A binder at this site has to cover a largely helical patch of leucine, methionine and other nonpolar side chains while accommodating the serines and charged residues around it. The target is an anti-anti-sigma factor from Gammaproteobacteria, possibly a single domain of it, and the binder is a nanobody.

Target sequence: MSVSHEYDKERDCLTLRLEDGFDFSIHRAFRDAYARQDFEPRSYVVDTGSTERIDSSALGMLMLLCERARAHQASIHLVNCSPALRNILRVAGFEKQITIN

Starting nanobody: EVQLVESGGGLVQPGGSLRLSCAASGRTLSGDLIGWYRQAPGKGRELVAGIVPRDDYTGYADSVKGRFTISRDNAKNTLYLQMNSLRPEDTAVYYCAFLFFNIDSVHPENEEYWGQGTLVTVSS

Modelled complex:
Amino acid sequence: MSVSHEYDKERDCLTLRLEDGFDFSIHRAFRDAYARQDFEPRSYVVDTGSTERIDSSALGMLMLLCERARAHQASIHLVNCSPALRNILRVAGFEKQITIN
Amino acid sequence: EVQLVESGGGLVQPGGSLRLSCAASGRTLSGDLIGWYRQAPGKGRELVAGIVPRDDYTGYADSVKGRFTISRDNAKNTLYLQMNSLRPEDTAVYYCAFLFFNIDSVHPENEEYWGQGTLVTVSS
């Protein structure tokens, strides 16, 4: 599966794990991983550690997740982010809305 | 050569409206992210509104959501920011940007194209 998700009830945290690419091909799976949940977690974690492909759709997917999180004041954490992706997100100005670890 | 020319800034009263324009030349409205940034005195530059051209998705900073609208006219090669219900805290220099990212980790360089900025002052 291109995106898997895991809810940690104790931490109230939804983790999205990207398995292959952070690109347009996963757009629907990425959205469905959080949009089909019947709960509003306190935090979202996006784990990009297994991704080998990325394109500009990653920015759009993160913007959509920000919009979802804003609606219920949840935090967003990006983990295992490559140096290249980290720099792109910093230049694009995402660090004010996303914690990049 | 890519040039971005902003216009439409000025002095406006609180509650007023302005429309910023960014005319692009040398390249079509393109990039991995195109958008408007602003920098208030003593603060860092922040993203106000952006378009991801690949998906045609638009996003907004929390502070402007519902009041500002980003749009583009590809035929005129122009990016717009409609700013309504302006507040004193919207006072800043506004910059248009086309950002191209080297998303392939083999290629080292991003390309950033910025306009010179247009000043928006909101005061009574």

All structures are computed, and effects on binding are judged by a model's score for the interface rather than measured. Numbering runs sequentially along each chain, not by an antibody scheme, and every change is in the nanobody.

Candidate 1 makes L33F and H107S, and predicted affinity rises over the start. In CDR1, Leu33 reaches only target Ala92, whereas Phe33 also meets Leu59, Met63 and Phe94. Position 107 has no steady contact either way, so the ring filling a nonpolar hollow is the likelier explanation, though it is not tested alone. This becomes the current lead.

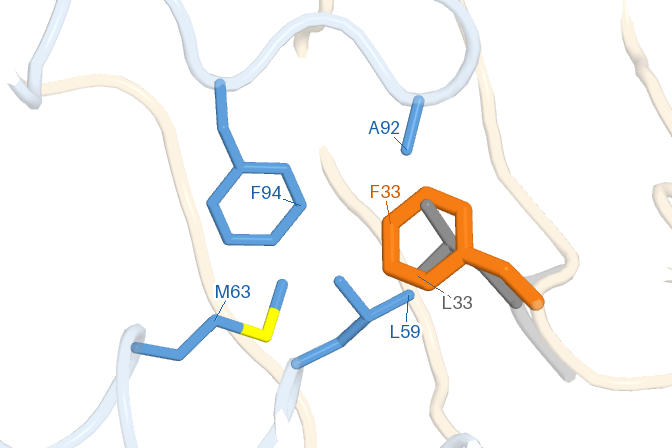
L33F beside target Leu59, Met63, Ala92 and Phe94, with the old side chain gray, the new one orange and target residues blue. Only one of the repeated predictions is pictured each time, with dashes for its possible hydrogen bonds; the text follows the consensus of the predictions, so the two can differ.

Candidate 2, with D104S and E112D in CDR3, is inferior by the score. Position 104 has no stable partner before or after. Glu112 rests against target Val91, which the shorter aspartate only grazes, so lost reach may be the cost. The current lead stays.

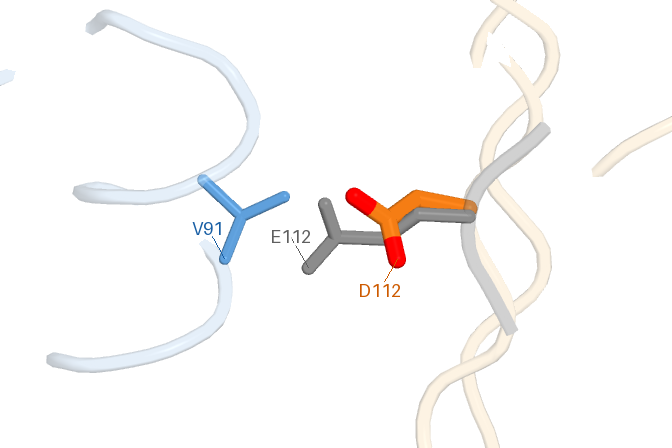
E112D next to target Val91.

With F33E and E112Q in candidate 3, predicted affinity falls sharply, and both are dropped. The model finds no reliable binding arrangement, leaving no new contacts to read. Putting a carboxylate among target Leu59, Met63 and Phe94 plausibly strips it of water without supplying a partner.

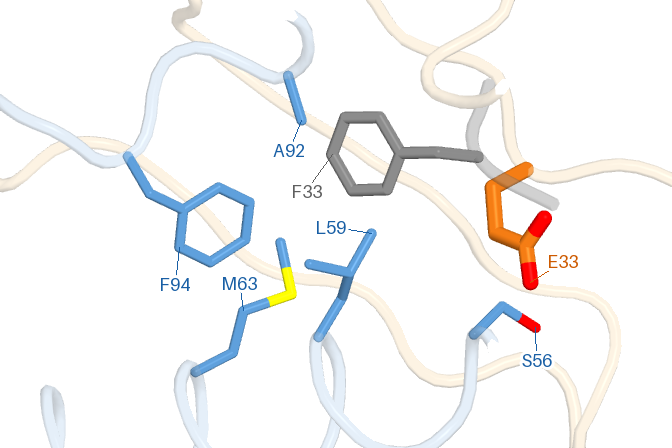
F33E laid onto the earlier design's pose, near target Leu59, Met63, Ala92 and Phe94.

Candidate 4 introduces G50P and G59N in CDR2 and is far inferior by the score. Both glycines just brush target Met63, and the variant cannot be placed with confidence. Proline may distort the backbone, or asparagine may fit poorly. The glycines stay.

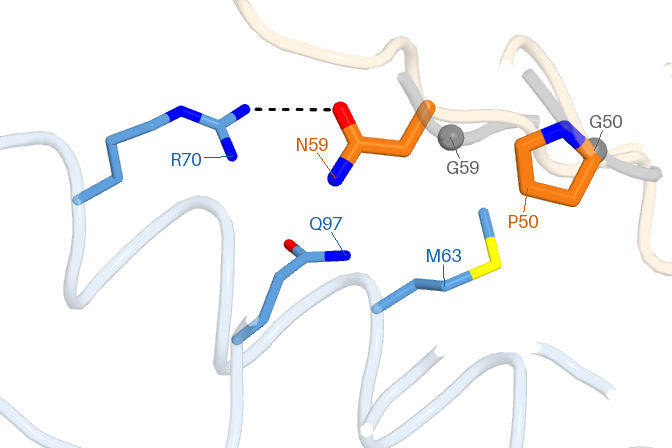
G59N and G50P with target Met63, Arg70 and Gln97.

Y57F and I103L, in candidate 5, leave predicted affinity about the same. The binder's position 57 keeps target Gly60 and Leu64 but loses Met63, while 103 keeps target Asp55 and Ile88 but loses Ile54. Binder Arg54 gains packing against target Asp55. These conservative changes seem tolerated together but are not adopted.

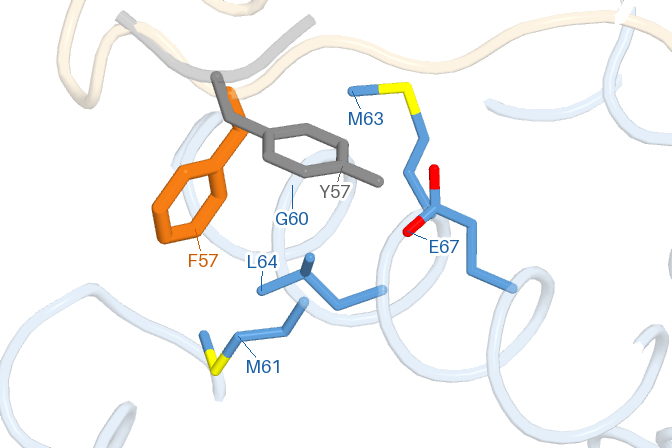
Y57F near target Gly60, Met63, Leu64 and Glu67.

Candidate 6 pairs Y57F with L99S, and predicted affinity falls steeply. In the current lead, which stands, Leu99 lies against target Val91 and Ala92; the variant has no dependable pose. Since Y57F is tolerated in candidate 5, suspicion falls on the small, polar serine, which would cover that surface poorly.

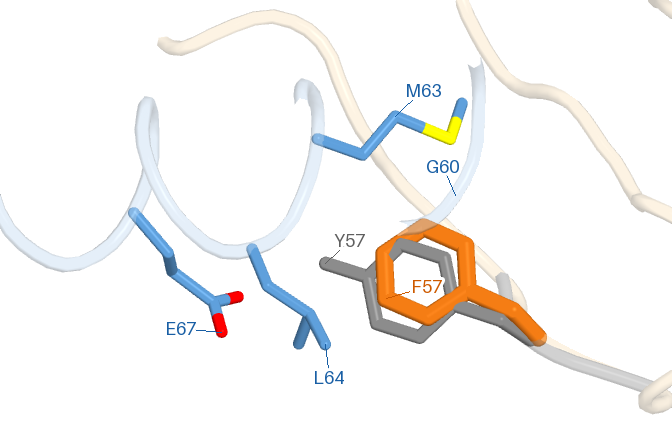
Y57F laid onto the earlier design's pose, with target Gly60, Met63, Leu64 and Glu67.

Candidate 7 carries Y57I and N110V and is far superior by the score. Ile57 holds target Gly60 and Leu64 while giving up Met63. In CDR3, Asn110 only skims target Asn87 and Val91, but Val110 settles against Ile88 and Val91. Binder Leu47 also gains target Gly93, while binder Phe101 leaves Val91. Compact, branched hydrophobes plausibly suit these helical surfaces, though the credit cannot be divided. Both join the current lead.

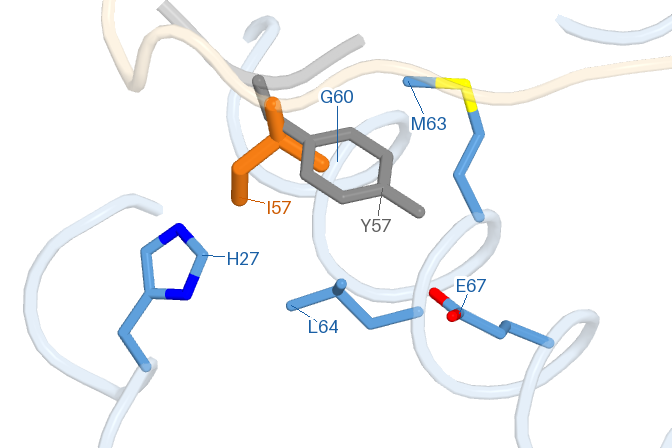
Y57I among target His27, Gly60, Met63 and Leu64.

For candidate 8, F33L with D55L, predicted affinity falls, and neither is kept. Leu33 retains only target Ala92. Binder Leu55 adds contact with target His27 and Gly60 but cannot make the aspartate's hydrogen bond to target Ser57. The extra packing apparently fails to repay the loss of the ring, the bond or both.

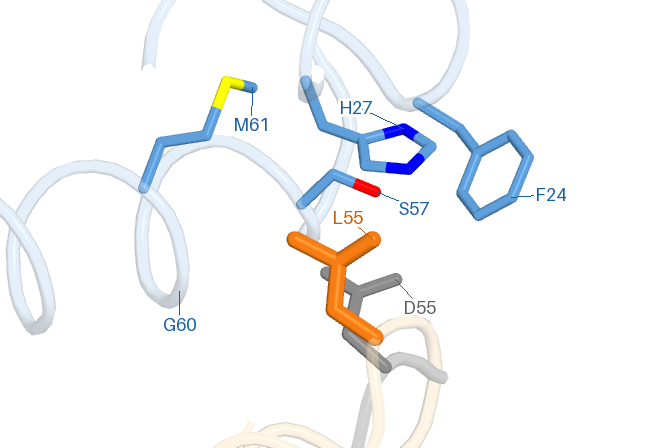
D55L with target Phe24, His27, Ser57 and Gly60.

Candidate 9 brings G31A and P108S, is superior by the score and becomes the current lead. Position 31 has no lasting target contact in either form. Pro108's backbone hydrogen bond to target Asn87 gives way to Ser108 touching target Ala84, and binder Ile103 loses target Asp55. These contacts do not readily explain the gain; altered loop preferences might.

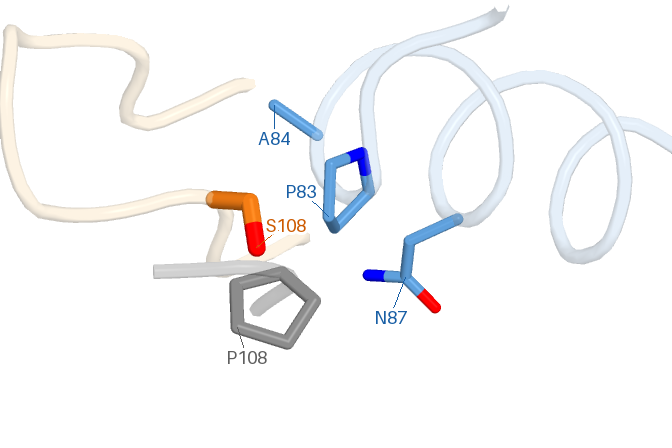
P108S beside target Pro83, Ala84 and Asn87.

Candidate 10 combines F33L with R54W and shows a large fall in predicted affinity. Leu33 gives up target Met63 and Phe94. Trp54 still touches target Phe24 but loses arginine's salt bridge to target Asp55, and the binder's own Asp55 parts from target His27. Thinner packing and lost polar pairing probably both contribute, and the pair is discarded.

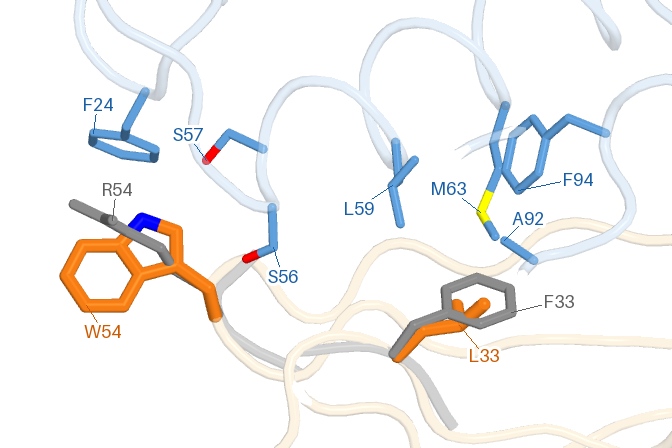
F33L and R54W with target Phe24, Leu59, Met63, Ala92 and Phe94.

V52I and D55E make candidate 11 inferior by the score, so the current lead holds. Ile52 meets the same target residues as valine: Ser56, Leu59, Gly60 and Met63. Binder Glu55 keeps the hydrogen bond to target Ser57 but loses the one to His27. With charge unchanged, this suggests that side-chain size matters in this part of CDR2.

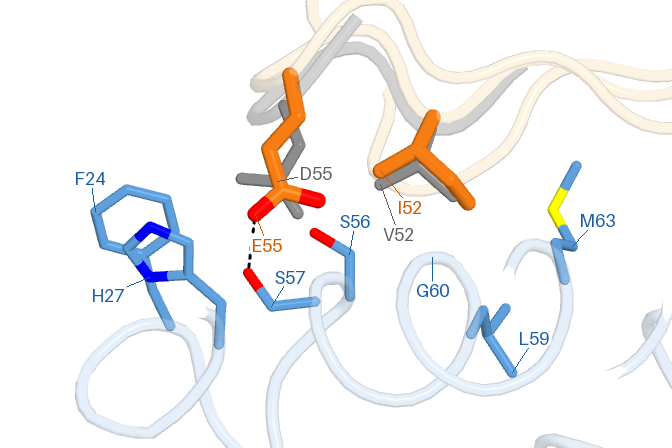
V52I and D55E near target His27, Ser56, Ser57, Leu59 and Met63.

In candidate 12, F33Y and G50R lower predicted affinity. Both new side chains hydrogen-bond to the backbone of target Ala92, and Arg50 also bonds to target Gln97. However, the ring at 33 cedes target Met63 and Phe94 to the arginine, and framework Tyr37 shifts its hydrogen bond from target Ala92 to Val91. A charge against nonpolar surface may cost more than the new bonds return. Neither change carries forward.

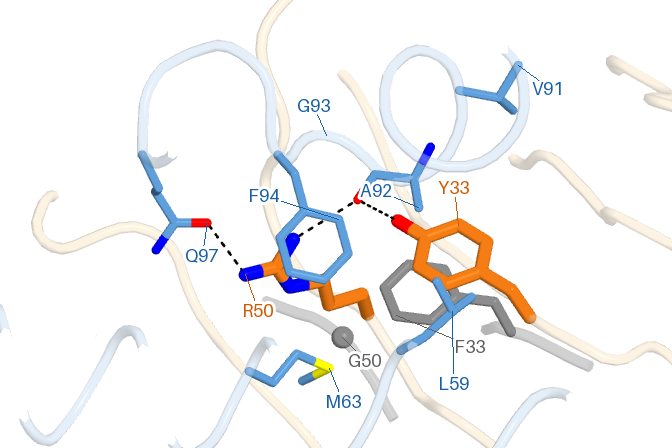
F33Y and G50R with target Met63, Ala92, Phe94 and Gln97.

Candidate 13, R54M plus I57E, is far inferior by the score and is set aside. Met54 touches target Asp55 without a salt bridge and loses Phe24, while binder Asp55 loses target His27. Glu57 keeps isoleucine's neighbours, target Gly60 and Leu64, but neither offers a countercharge. Either change could account for the drop.

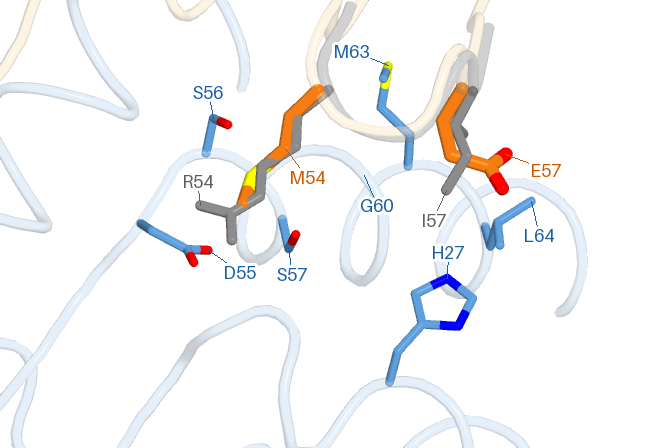
I57E and R54M near target His27, Asp55, Gly60 and Leu64.

When candidate 14 adds G59Y and F101I, predicted affinity falls. Tyr59 reaches much further than glycine, lying against target Met63 and Phe94 and hydrogen-bonding to Arg70 and Gln97. Ile101 keeps target Ile88 but loses Ser56 and Leu59, and framework Glu46 and Leu47 lose target Lys96 and Gly93. The losses seem to outweigh the gains, and the current lead remains.

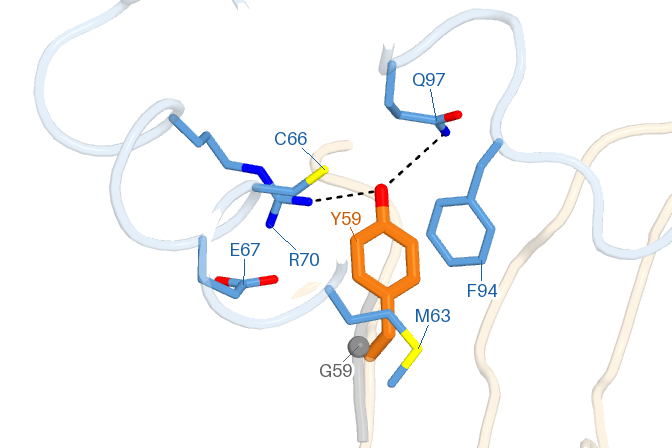
G59Y with target Met63, Arg70, Phe94 and Gln97.

Candidate 15 tries F33S and G50W, and by the score it is greatly inferior. The pose shifts: Trp50 takes up target Leu59 and Met63, while Ser33 and binder Phe101 hydrogen-bond to the backbone of target Ser56. Binder Asp32, Glu46 and Leu47 all lose contacts. A ring at 50 apparently cannot stand in for one at 33, and both changes are dropped.

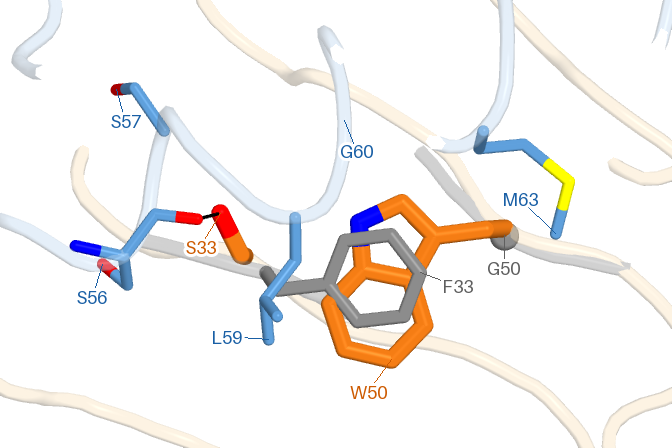
F33S and G50W, with the old binder laid onto the new pose, near target Ser56, Leu59 and Met63.

D55F and I103V, in candidate 16, send predicted affinity down and are not retained. Phe55 still touches target Phe24 and Ser57 but cannot form aspartate's hydrogen bonds to His27 and Ser57. The shorter Val103 loses its hold on target Ile54 and Ile88. Either loss could be responsible.

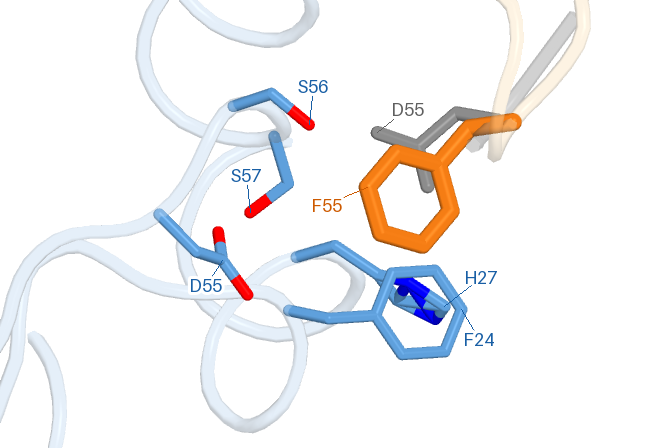
D55F beside target Phe24, His27 and Ser57.

Candidate 17, with I57V and E111Y, is about level by the score. Val57 keeps target Gly60 and Leu64 and adds Met63, while position 111 has no steady contact in either form. Binder Asp55 loses target His27, which suggests that this bond alone is not decisive. The current lead is unchanged.

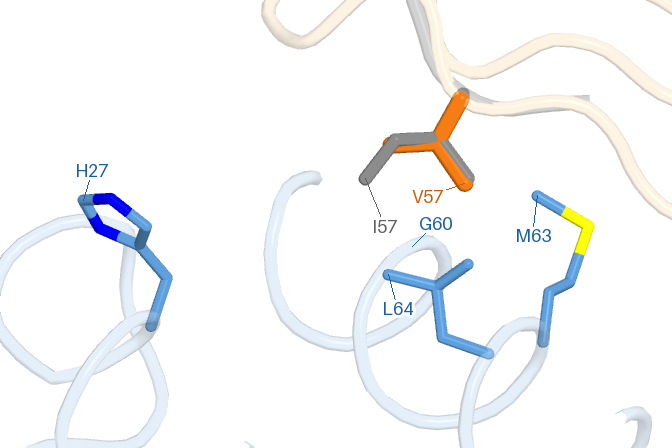
I57V with target His27, Gly60, Met63 and Leu64.

The best design overall is candidate 9, carrying G31A, L33F, Y57I, H107S, P108S and N110V. Its predicted affinity is far above the start's, and its interface is modelled with confidence.

Final nanobody: EVQLVESGGGLVQPGGSLRLSCAASGRTLSADFIGWYRQAPGKGRELVAGIVPRDDITGYADSVKGRFTISRDNAKNTLYLQMNSLRPEDTAVYYCAFLFFNIDSVSSEVEEYWGQGTLVTVSS

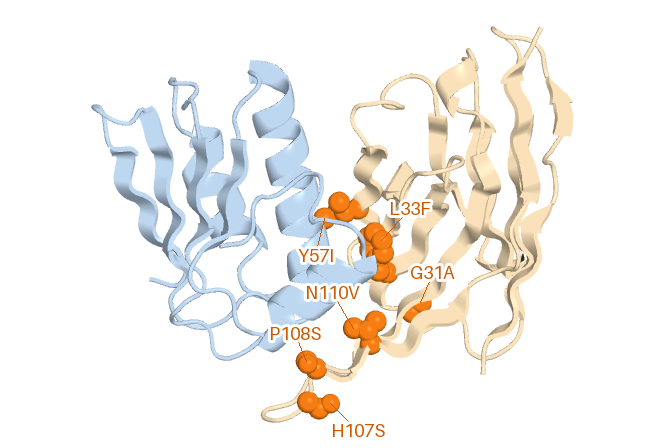
The whole final complex, target pale blue and binder pale orange, with side chains that differ from the start as orange spheres.

Against this target, the predictions favor a nonpolar core, although paired changes make each position's role an inference. Binder Phe33 spans target Leu59, Met63, Ala92 and Phe94, and every candidate replacing it fares worse. Val52 and a branched hydrophobe at 57, isoleucine or valine, cover the target helix around Gly60. In CDR3, Leu99, Phe101, Ile103 and Val110 together cover target Ile54, Leu59, Ile88, Val91 and Ala92.

At the rim, they favor matched polar partners: binder Arg54 with target Asp55, and binder Asp55 with target Ser57 and His27. Framework Asp62 and Lys65 add salt bridges to target Arg70 and Glu67, though neither is varied here. The predictions argue against putting charges on the nonpolar patch, shrinking the CDR3 side chains that cover it, or replacing binder Gly50 and Gly59, even when a larger residue makes new contacts.